# Mutations in a minibinder designed against an ADP-ribosyl-(dinitrogen reductase) hydrolase

The starting design was an 84-residue minibinder for which no reliable placement on the target could be predicted. The target was a gammaproteobacterial ADP-ribosyl-(dinitrogen reductase) hydrolase, possibly a single domain of it. All structures and binding effects described here were computed, not measured.

Target sequence: MGLKCSPQVKQKLAQRHGVSLEEVQECIANRTGKFLEDMREDHKSDPPTQWFIAETDSGRQLKIVFILKDGDVVVKTAYVPNEDEKRIYIKYA

Starting design: QSERERIRRQIRRAERRIRRRFGARLISIRVVFVRYDEGSRKYYFRLYVSYIDDDGDYTIKVYRFVFDPDDGEIEIFHFNLGLQ

Predicted complex (target, then binder):
């Protein structure tokens, strides 16, 4: 499984969220919980948007939002999760 | 020491193969030690290969590098969890 990211998303992650692609890849490699789907009706897609929370190698906790396409994780966004998102992930993942 | 030198040599060989495969599209190769498995007596590494694909997208692929010091054999395989 590899990570794939458009230049536009890469720039957004860096500038708006302070997240590098290397950090996203570390979170993918370190993930122990399940993928959760985006349950919002107006955001249904094929393939579905999914997310998880994991830590980078340095222990930074990130929420990664992505789709699976052709065996790759295609990044949609990534950022430091708020407390509600962390609670949801612990409860359901 | 001899084992450490052999590991370094095999990592350099893997890096050269990757550079040949990706050419000018390659951005970086990062090697990370994962663990030594006492049961199998093998060393496990990850190689993070960053490159620009044909569509202009940034891509990071992960390869598992496994070294067996007893016979000097290495295996390099694509870390792909998307296999059915």
């Amino acid at each position: 499984m590899g990570l794939k990211c458009s230049p536009q998303v890469k720039q957004k992650l860096a500038q708006r969220h302070g997240v590098s692609l290397e950090e996203v890849q570390e979170c993918i490699a370190n993930r122990t919980g399940k993928f959760l789907e985006d349950m919002r009706e107006d955001h249904k897609s094929d393939p579905p948007t999914q997310w998880f929370i994991a830590e980078t190698d340095s222990g930074r906790q990130l929420k990664i939002v992505f789709i699976l396409k052709d065996g790759d994780v295609v990044v949609k966004t990534a950022y430091v999760p708020n407390e509600d998102e962390k609670r949801i992930y612990i409860k359901y993942a | 020491q001899s084992e450490r030198e052999r590991i370094r040599r095999q990592i350099r060989r893997a890096e050269r193969r990757i550079r040949r495969r990706f050419g000018a599209r390659l951005i970086s190769i990062r090697v990370v030690f994962v663990r030594y498995d006492e049961g199998s007596r093998k060393y496990y590494f990850r190689l993070y290969v960053s490159y620009i694909d044909d569509d202009g997208d940034y891509t990071i692929k992960v390869y598992r590098f496994v070294f067996d010091p007893d016979d000097g054999e290495i295996e390099i395989f694509h870390f792909n969890l998307g296999l059915q």

## Trial 1: R30→Y

The model suggested that R30→Y, in the binder's first strand, left affinity lower than before. An aromatic ring replaced a positive charge, but neither version had a dependable pose, so contacts could not explain the drop.

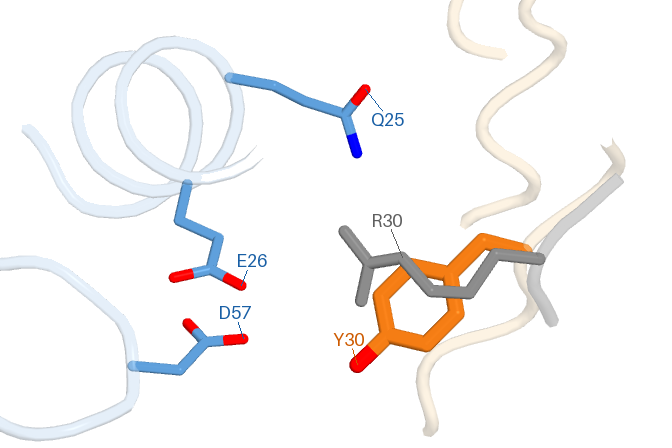
R30→Y near target Q25, E26 and D57, with the old side chain gray, the new one orange and target residues blue. Throughout, dashed lines are the polar contacts of just the one model drawn; the description keeps to bonds found in a majority of the models.

## Trial 2: N80→D

Of the starting design and the N80→D variant, neither was predicted to be the better binder. With a negative charge added to this binder loop, the placement remained uncertain, and N80 was kept.

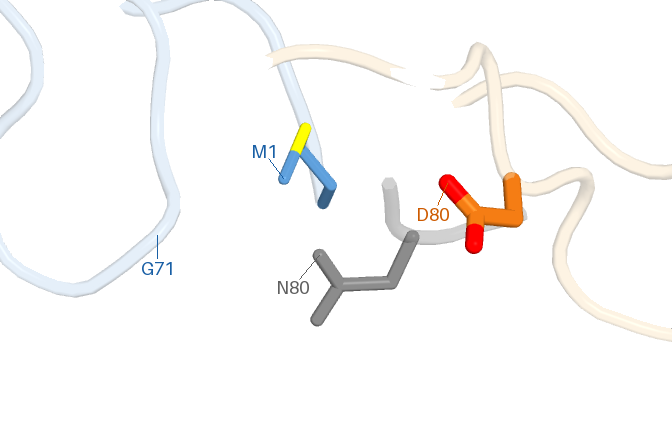
N80→D near target M1 and G71.

## Trial 3: I60→G

The I60→G variant was set against the starting design, and its predicted binding was superior. A defined pose emerged, with G60, in the binder's third strand, forming a backbone-to-backbone hydrogen bond with target L3. Removing the side chain probably let the two strands come close enough to pair. This became the best design so far.

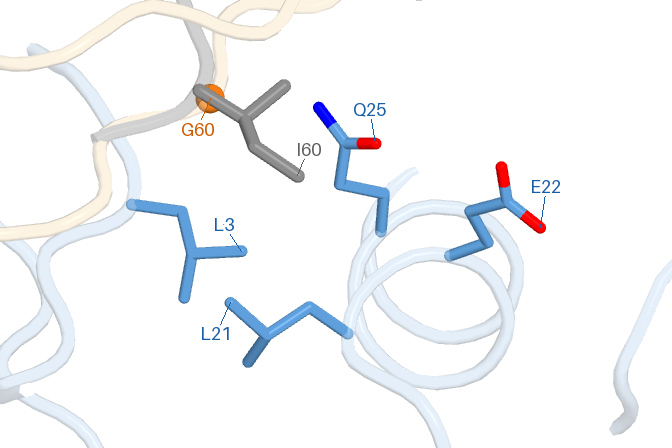
I60→G with target L3, L21, E22 and Q25.

## Trial 4: R46→H

R46→H, in the second strand, left modelled affinity far lower than before. The arginine had rested against target A29, hydrogen-bonded to its backbone and to target N30, and formed a salt bridge with target D57. Histidine, shorter and mostly uncharged, presumably could not span these partners, and the pose became uncertain.

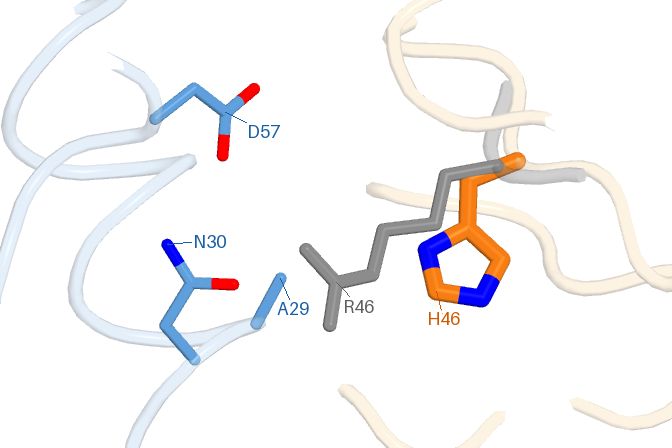
R46→H, superposed on the earlier pose, with target A29, N30 and D57.

## Trial 5: L83→I

Between the best design so far and the L83→I variant, the prediction favored neither. In this loop near the binder's C-terminus, leucine had only grazed target R31, whereas isoleucine packed against target F35 and L68. Binder L81 meanwhile lost contact with target M1, which may have offset the gain. L83 stayed.

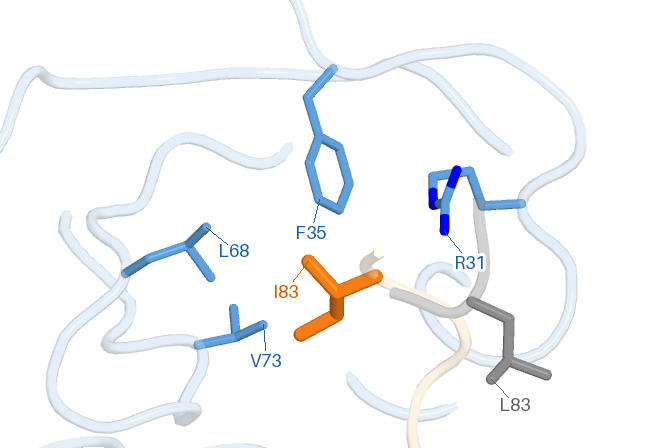
L83→I, with the old binder superposed on the new pose, beside target R31, F35, L68 and V73.

## Trial 6: L81→E

Against the best design so far, the L81→E variant showed inferior computed binding. The loop leucine had lain against target M1, I28 and V73, and with glutamate no reliable pose remained. A carboxylate was probably costly to place on this nonpolar patch.

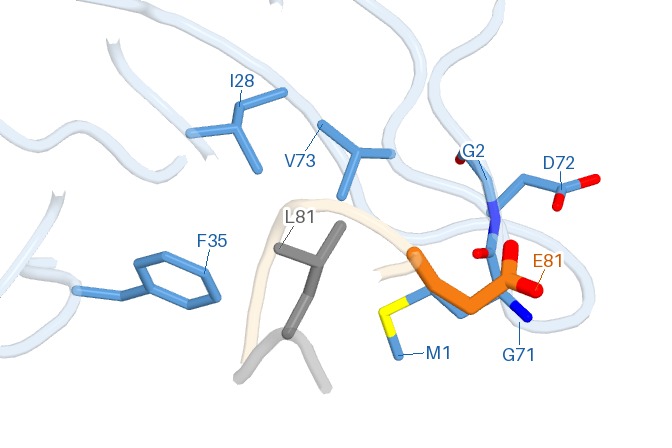
L81→E, superposed on the earlier pose, with target M1, G2, I28, F35, G71, D72 and V73.

## Trial 7: L81→F

The model suggested that L81→F left affinity about where it was. Phenylalanine kept the contacts with target M1 and I28, exchanged V73 for G2, and made a backbone hydrogen bond to target R31. The patch seemed to accommodate a larger nonpolar group without rewarding it, and the mutation was not retained.

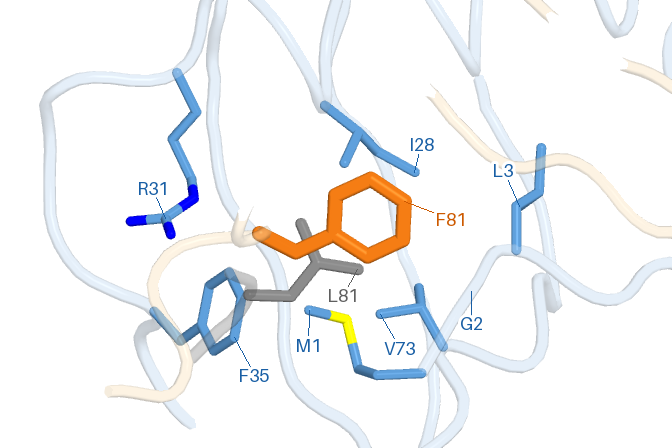
L81→F with target M1, G2, L3, I28, R31, F35 and V73.

## Trial 8: R30→N

Of the best design so far and the R30→N variant, the former was the better predicted binder. Binder R30 had packed against target E22 and formed a salt bridge with E26, both on a helix. Asparagine offered neither the length nor the charge that likely suited this acidic surface, and the placement was no longer dependable.

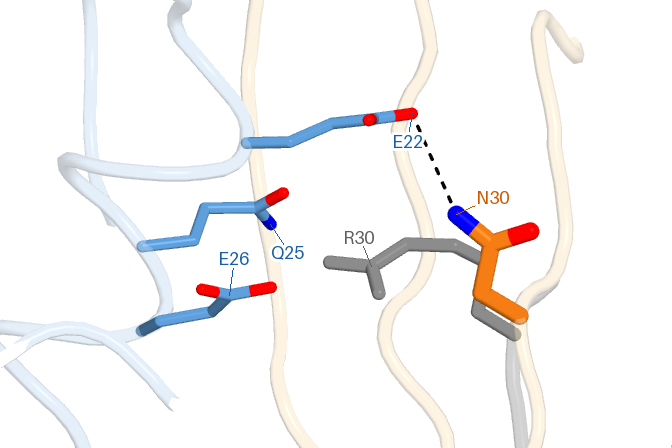
R30→N with target E22, Q25 and E26.

## Trial 9: Y58→E

The Y58→E variant proved far inferior to the best design so far in predicted binding. This third-strand tyrosine had paired its backbone with target C5 and packed against target P7, K10 and L21. With glutamate the pose became uncertain, suggesting that a possible attraction to K10 could not replace the ring's broad packing surface.

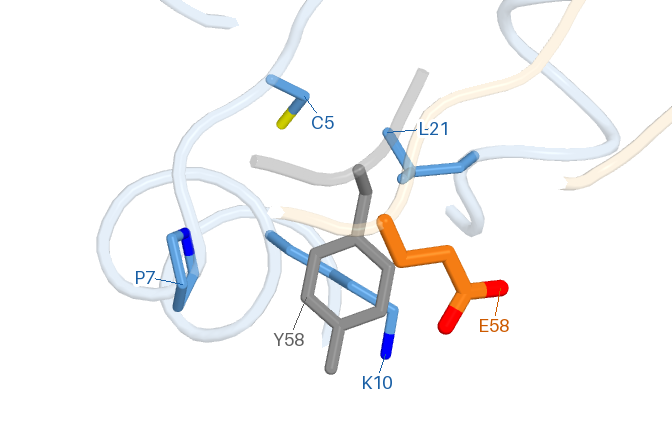
Y58→E, superposed on the earlier pose, with target C5, P7, K10 and L21.

## Trial 10: L81→I

L81→I left modelled affinity essentially unchanged. Isoleucine preserved the packing against target M1, I28 and V73 and also reached F35. Taken with the glutamate and phenylalanine results, this implied that nonpolar character mattered more here than exact shape. L81 was kept.

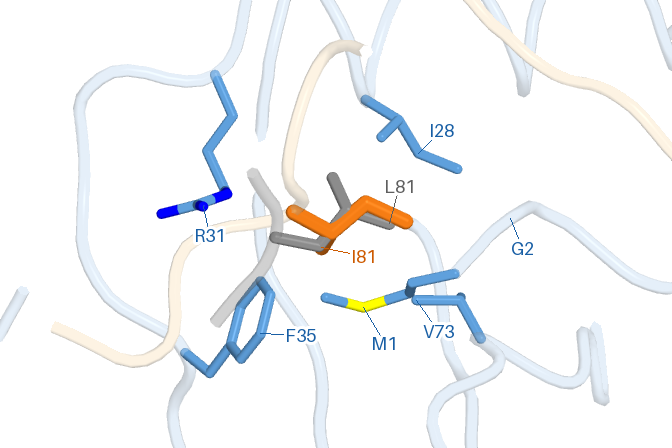
L81→I with target M1, G2, I28, R31, F35 and V73.

## Trial 11: K61→V

Of the best design so far and the K61→V variant, the better predicted binder was the variant. The third-strand lysine had only brushed target M1, G2 and Q25, whereas V61 made a backbone hydrogen bond to Q25. Valine favors strand conformations and may have steadied this segment. Elsewhere, binder L83 gained packing against target M1 and L68, while binder D57 lost its packing and salt bridge with target K4. The mutation was carried forward.

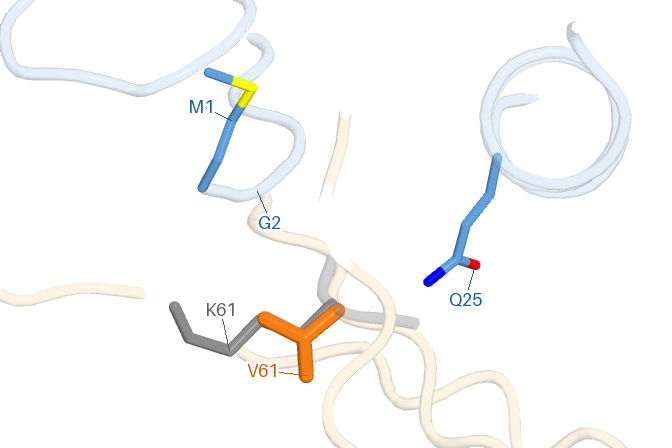
K61→V with target M1, G2 and Q25.

## Trial 12: G60→T

Set against the best design so far, now carrying G60 and V61, the G60→T variant had far inferior computed binding. The pose that had paired G60 with target L3 gave way to an uncertain one. Threonine, like the original isoleucine, branches next to the backbone and probably crowded the close approach that glycine allowed.

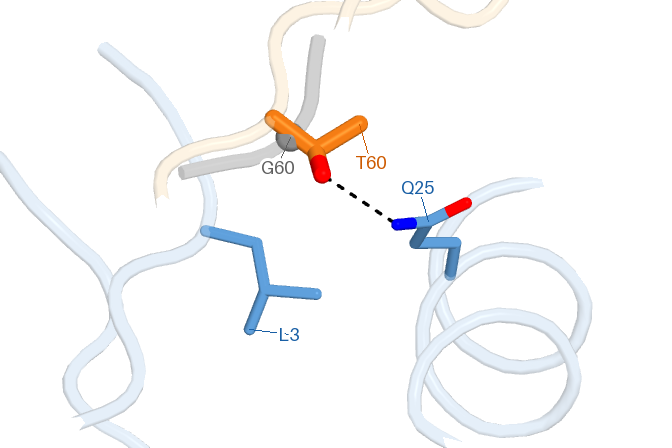
G60→T with target L3 and Q25.

## Trial 13: Y48→K

The model suggested that Y48→K, in the second strand, left affinity far lower than before. The tyrosine had packed against target Q25, E26 and D57 and hydrogen-bonded to that aspartate. Lysine gave no reliable pose despite the acidic surroundings, so the ring and its hydroxyl apparently supplied a fit that charge alone could not.

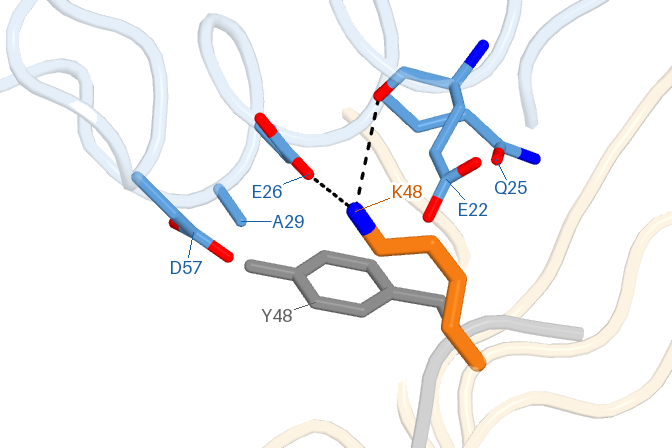
Y48→K with target E22, Q25, E26, A29 and D57.

## Trial 14: R46→L

Between the best design so far and the R46→L variant, the prediction strongly favored the former. Leucine could not reproduce the hydrogen bonds to target A29 and N30 or the salt bridge with target D57, and the placement became uncertain. As with histidine, the loss pointed to a need for arginine's long, charged side chain.

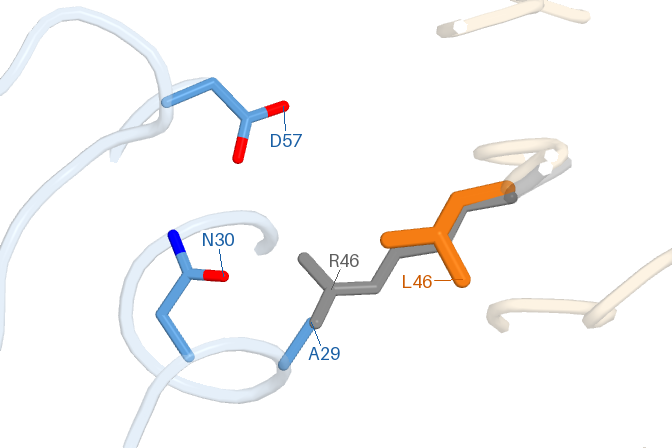
R46→L, superposed on the earlier pose, with target A29, N30 and D57.

## Trial 15: R30→N

The R30→N variant, this time containing V61, was again inferior to the best design so far in predicted binding. A pose persisted, but the asparagine made no lasting target contact where arginine had engaged E22 and E26. The salt bridge from binder D55 to target K4 and the packing of binder L83 against target L68 also disappeared.

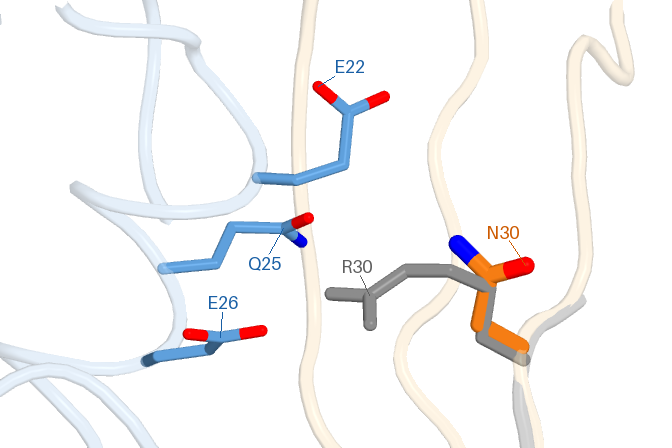
R30→N with target E22, Q25 and E26.

## Trial 16: I29→V

I29→V, in the first strand, left modelled affinity about where it was. Neither residue touched the target consistently. Binder D55 lost its salt bridge with target K4 and binder D57 its packing against target C5, suggesting that these contacts contributed little. I29 stayed.

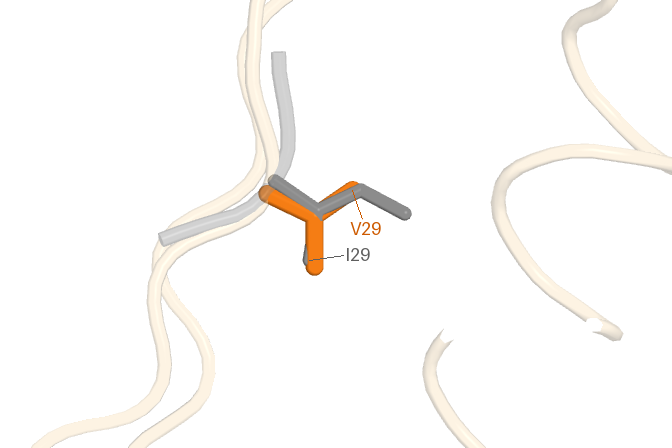
I29→V, with no target residue close enough to be drawn.

## Trial 17: R30→Q

Of the best design so far and the R30→Q variant, the former was by far the better predicted binder. Glutamine is neutral and could not keep the salt bridge with target E26, and no dependable pose remained. Lost charge plausibly hurt both amide variants, although the contacts did not explain why glutamine fared worse than asparagine.

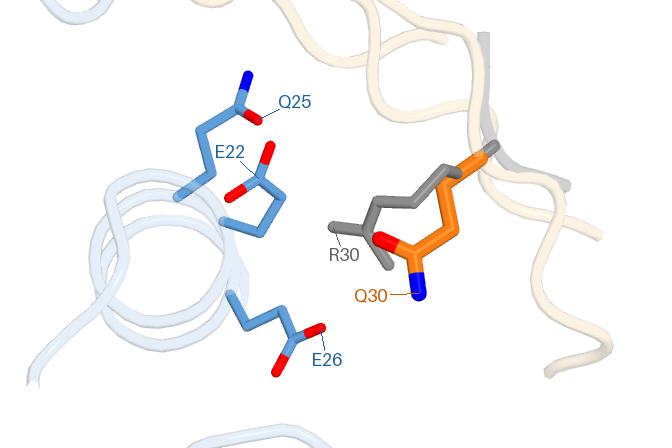
R30→Q with target E22, Q25 and E26.

## Trial 18: D57→W

The binder's D57→W variant was set against the best design so far, and its computed binding was superior. In the third strand, aspartate had packed only against target C5, whereas tryptophan covered target K4, C5, S6 and V74. The large ring probably buried more surface beside the paired strands, outweighing the loss of binder D55's salt bridge with target K4 and binder L83's contact with target L68. W57 was carried forward.

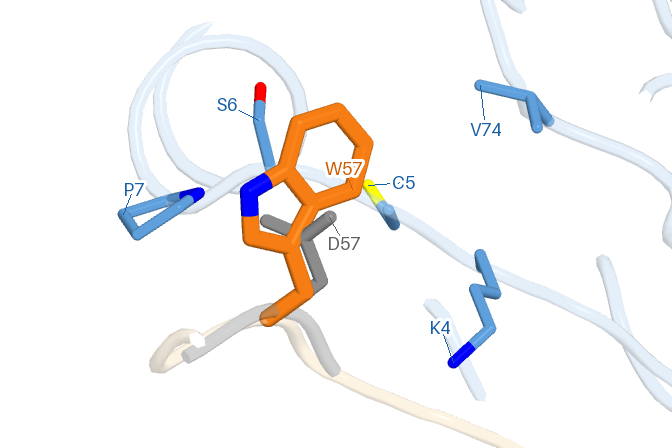
Binder D57→W with target K4, C5, S6, P7 and V74.

## Trial 19: V62→T

The model suggested that V62→T, also in the third strand, left affinity higher than before. Valine had packed against target Q25, and threonine hydrogen-bonded to it. Its hydroxyl likely gave the glutamine amide a polar partner while preserving a similar size and shape. The mutation was kept.

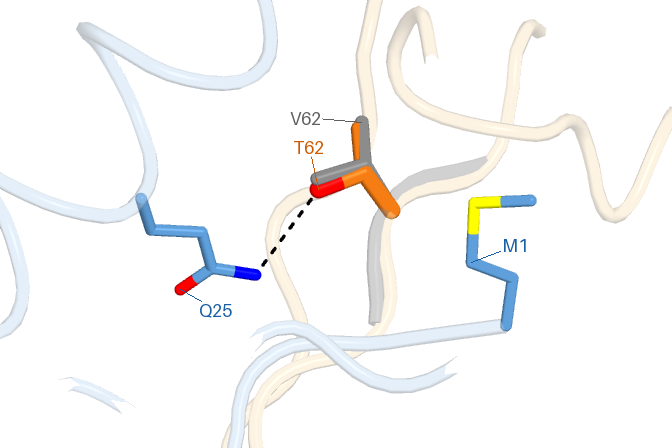
V62→T with target M1 and Q25.

## The final design

The best design overall carried D57→W, I60→G, K61→V and V62→T. It was predicted to bind far better than the starting design, with a confidently modelled interface.

Final design: QSERERIRRQIRRAERRIRRRFGARLISIRVVFVRYDEGSRKYYFRLYVSYIDDDGWYTGVTYRFVFDPDDGEIEIFHFNLGLQ

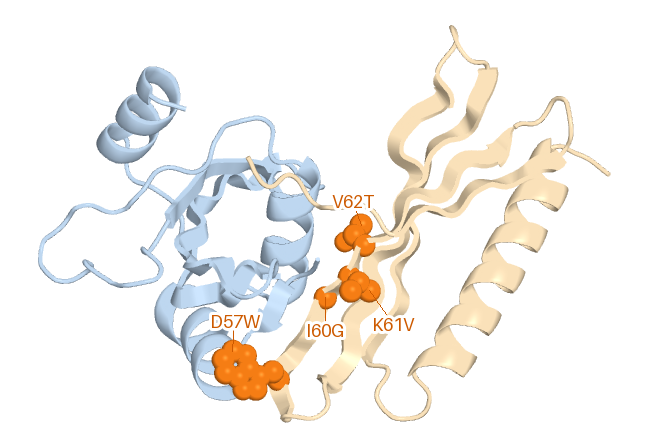
The final complex, with the target pale blue, the binder pale orange and side chains that differ from the start as orange spheres.

## What the predictions favored

The predictions favored a binder strand paired with the target's N-terminal strand, joining binder Y58 to target C5 and binder G60 to target L3. Position 60 did best without a side chain, and branched residues there were to be avoided. Aromatic rings suited binder positions 57 and 58, covering target K4 to P7, K10, L21 and V74. Target K4 also met binder D53 and T59, whose contributions went untested.

Target Q25 was a focus of hydrogen bonding, from the backbones of binder V49 and V61 and from binder T62. Valine was preferred to lysine at position 61, and threonine to valine at 62.

The surface around target E22, E26, N30 and D57 favored arginine at binder positions 30 and 46, with tyrosine at 48. Neutral or shorter replacements for the arginines lowered predicted binding, as did charged replacements for either Y48 or Y58. Finally, binder position 81, near target I28, accepted leucine, isoleucine or phenylalanine about equally, but disfavored the negative charge of glutamate.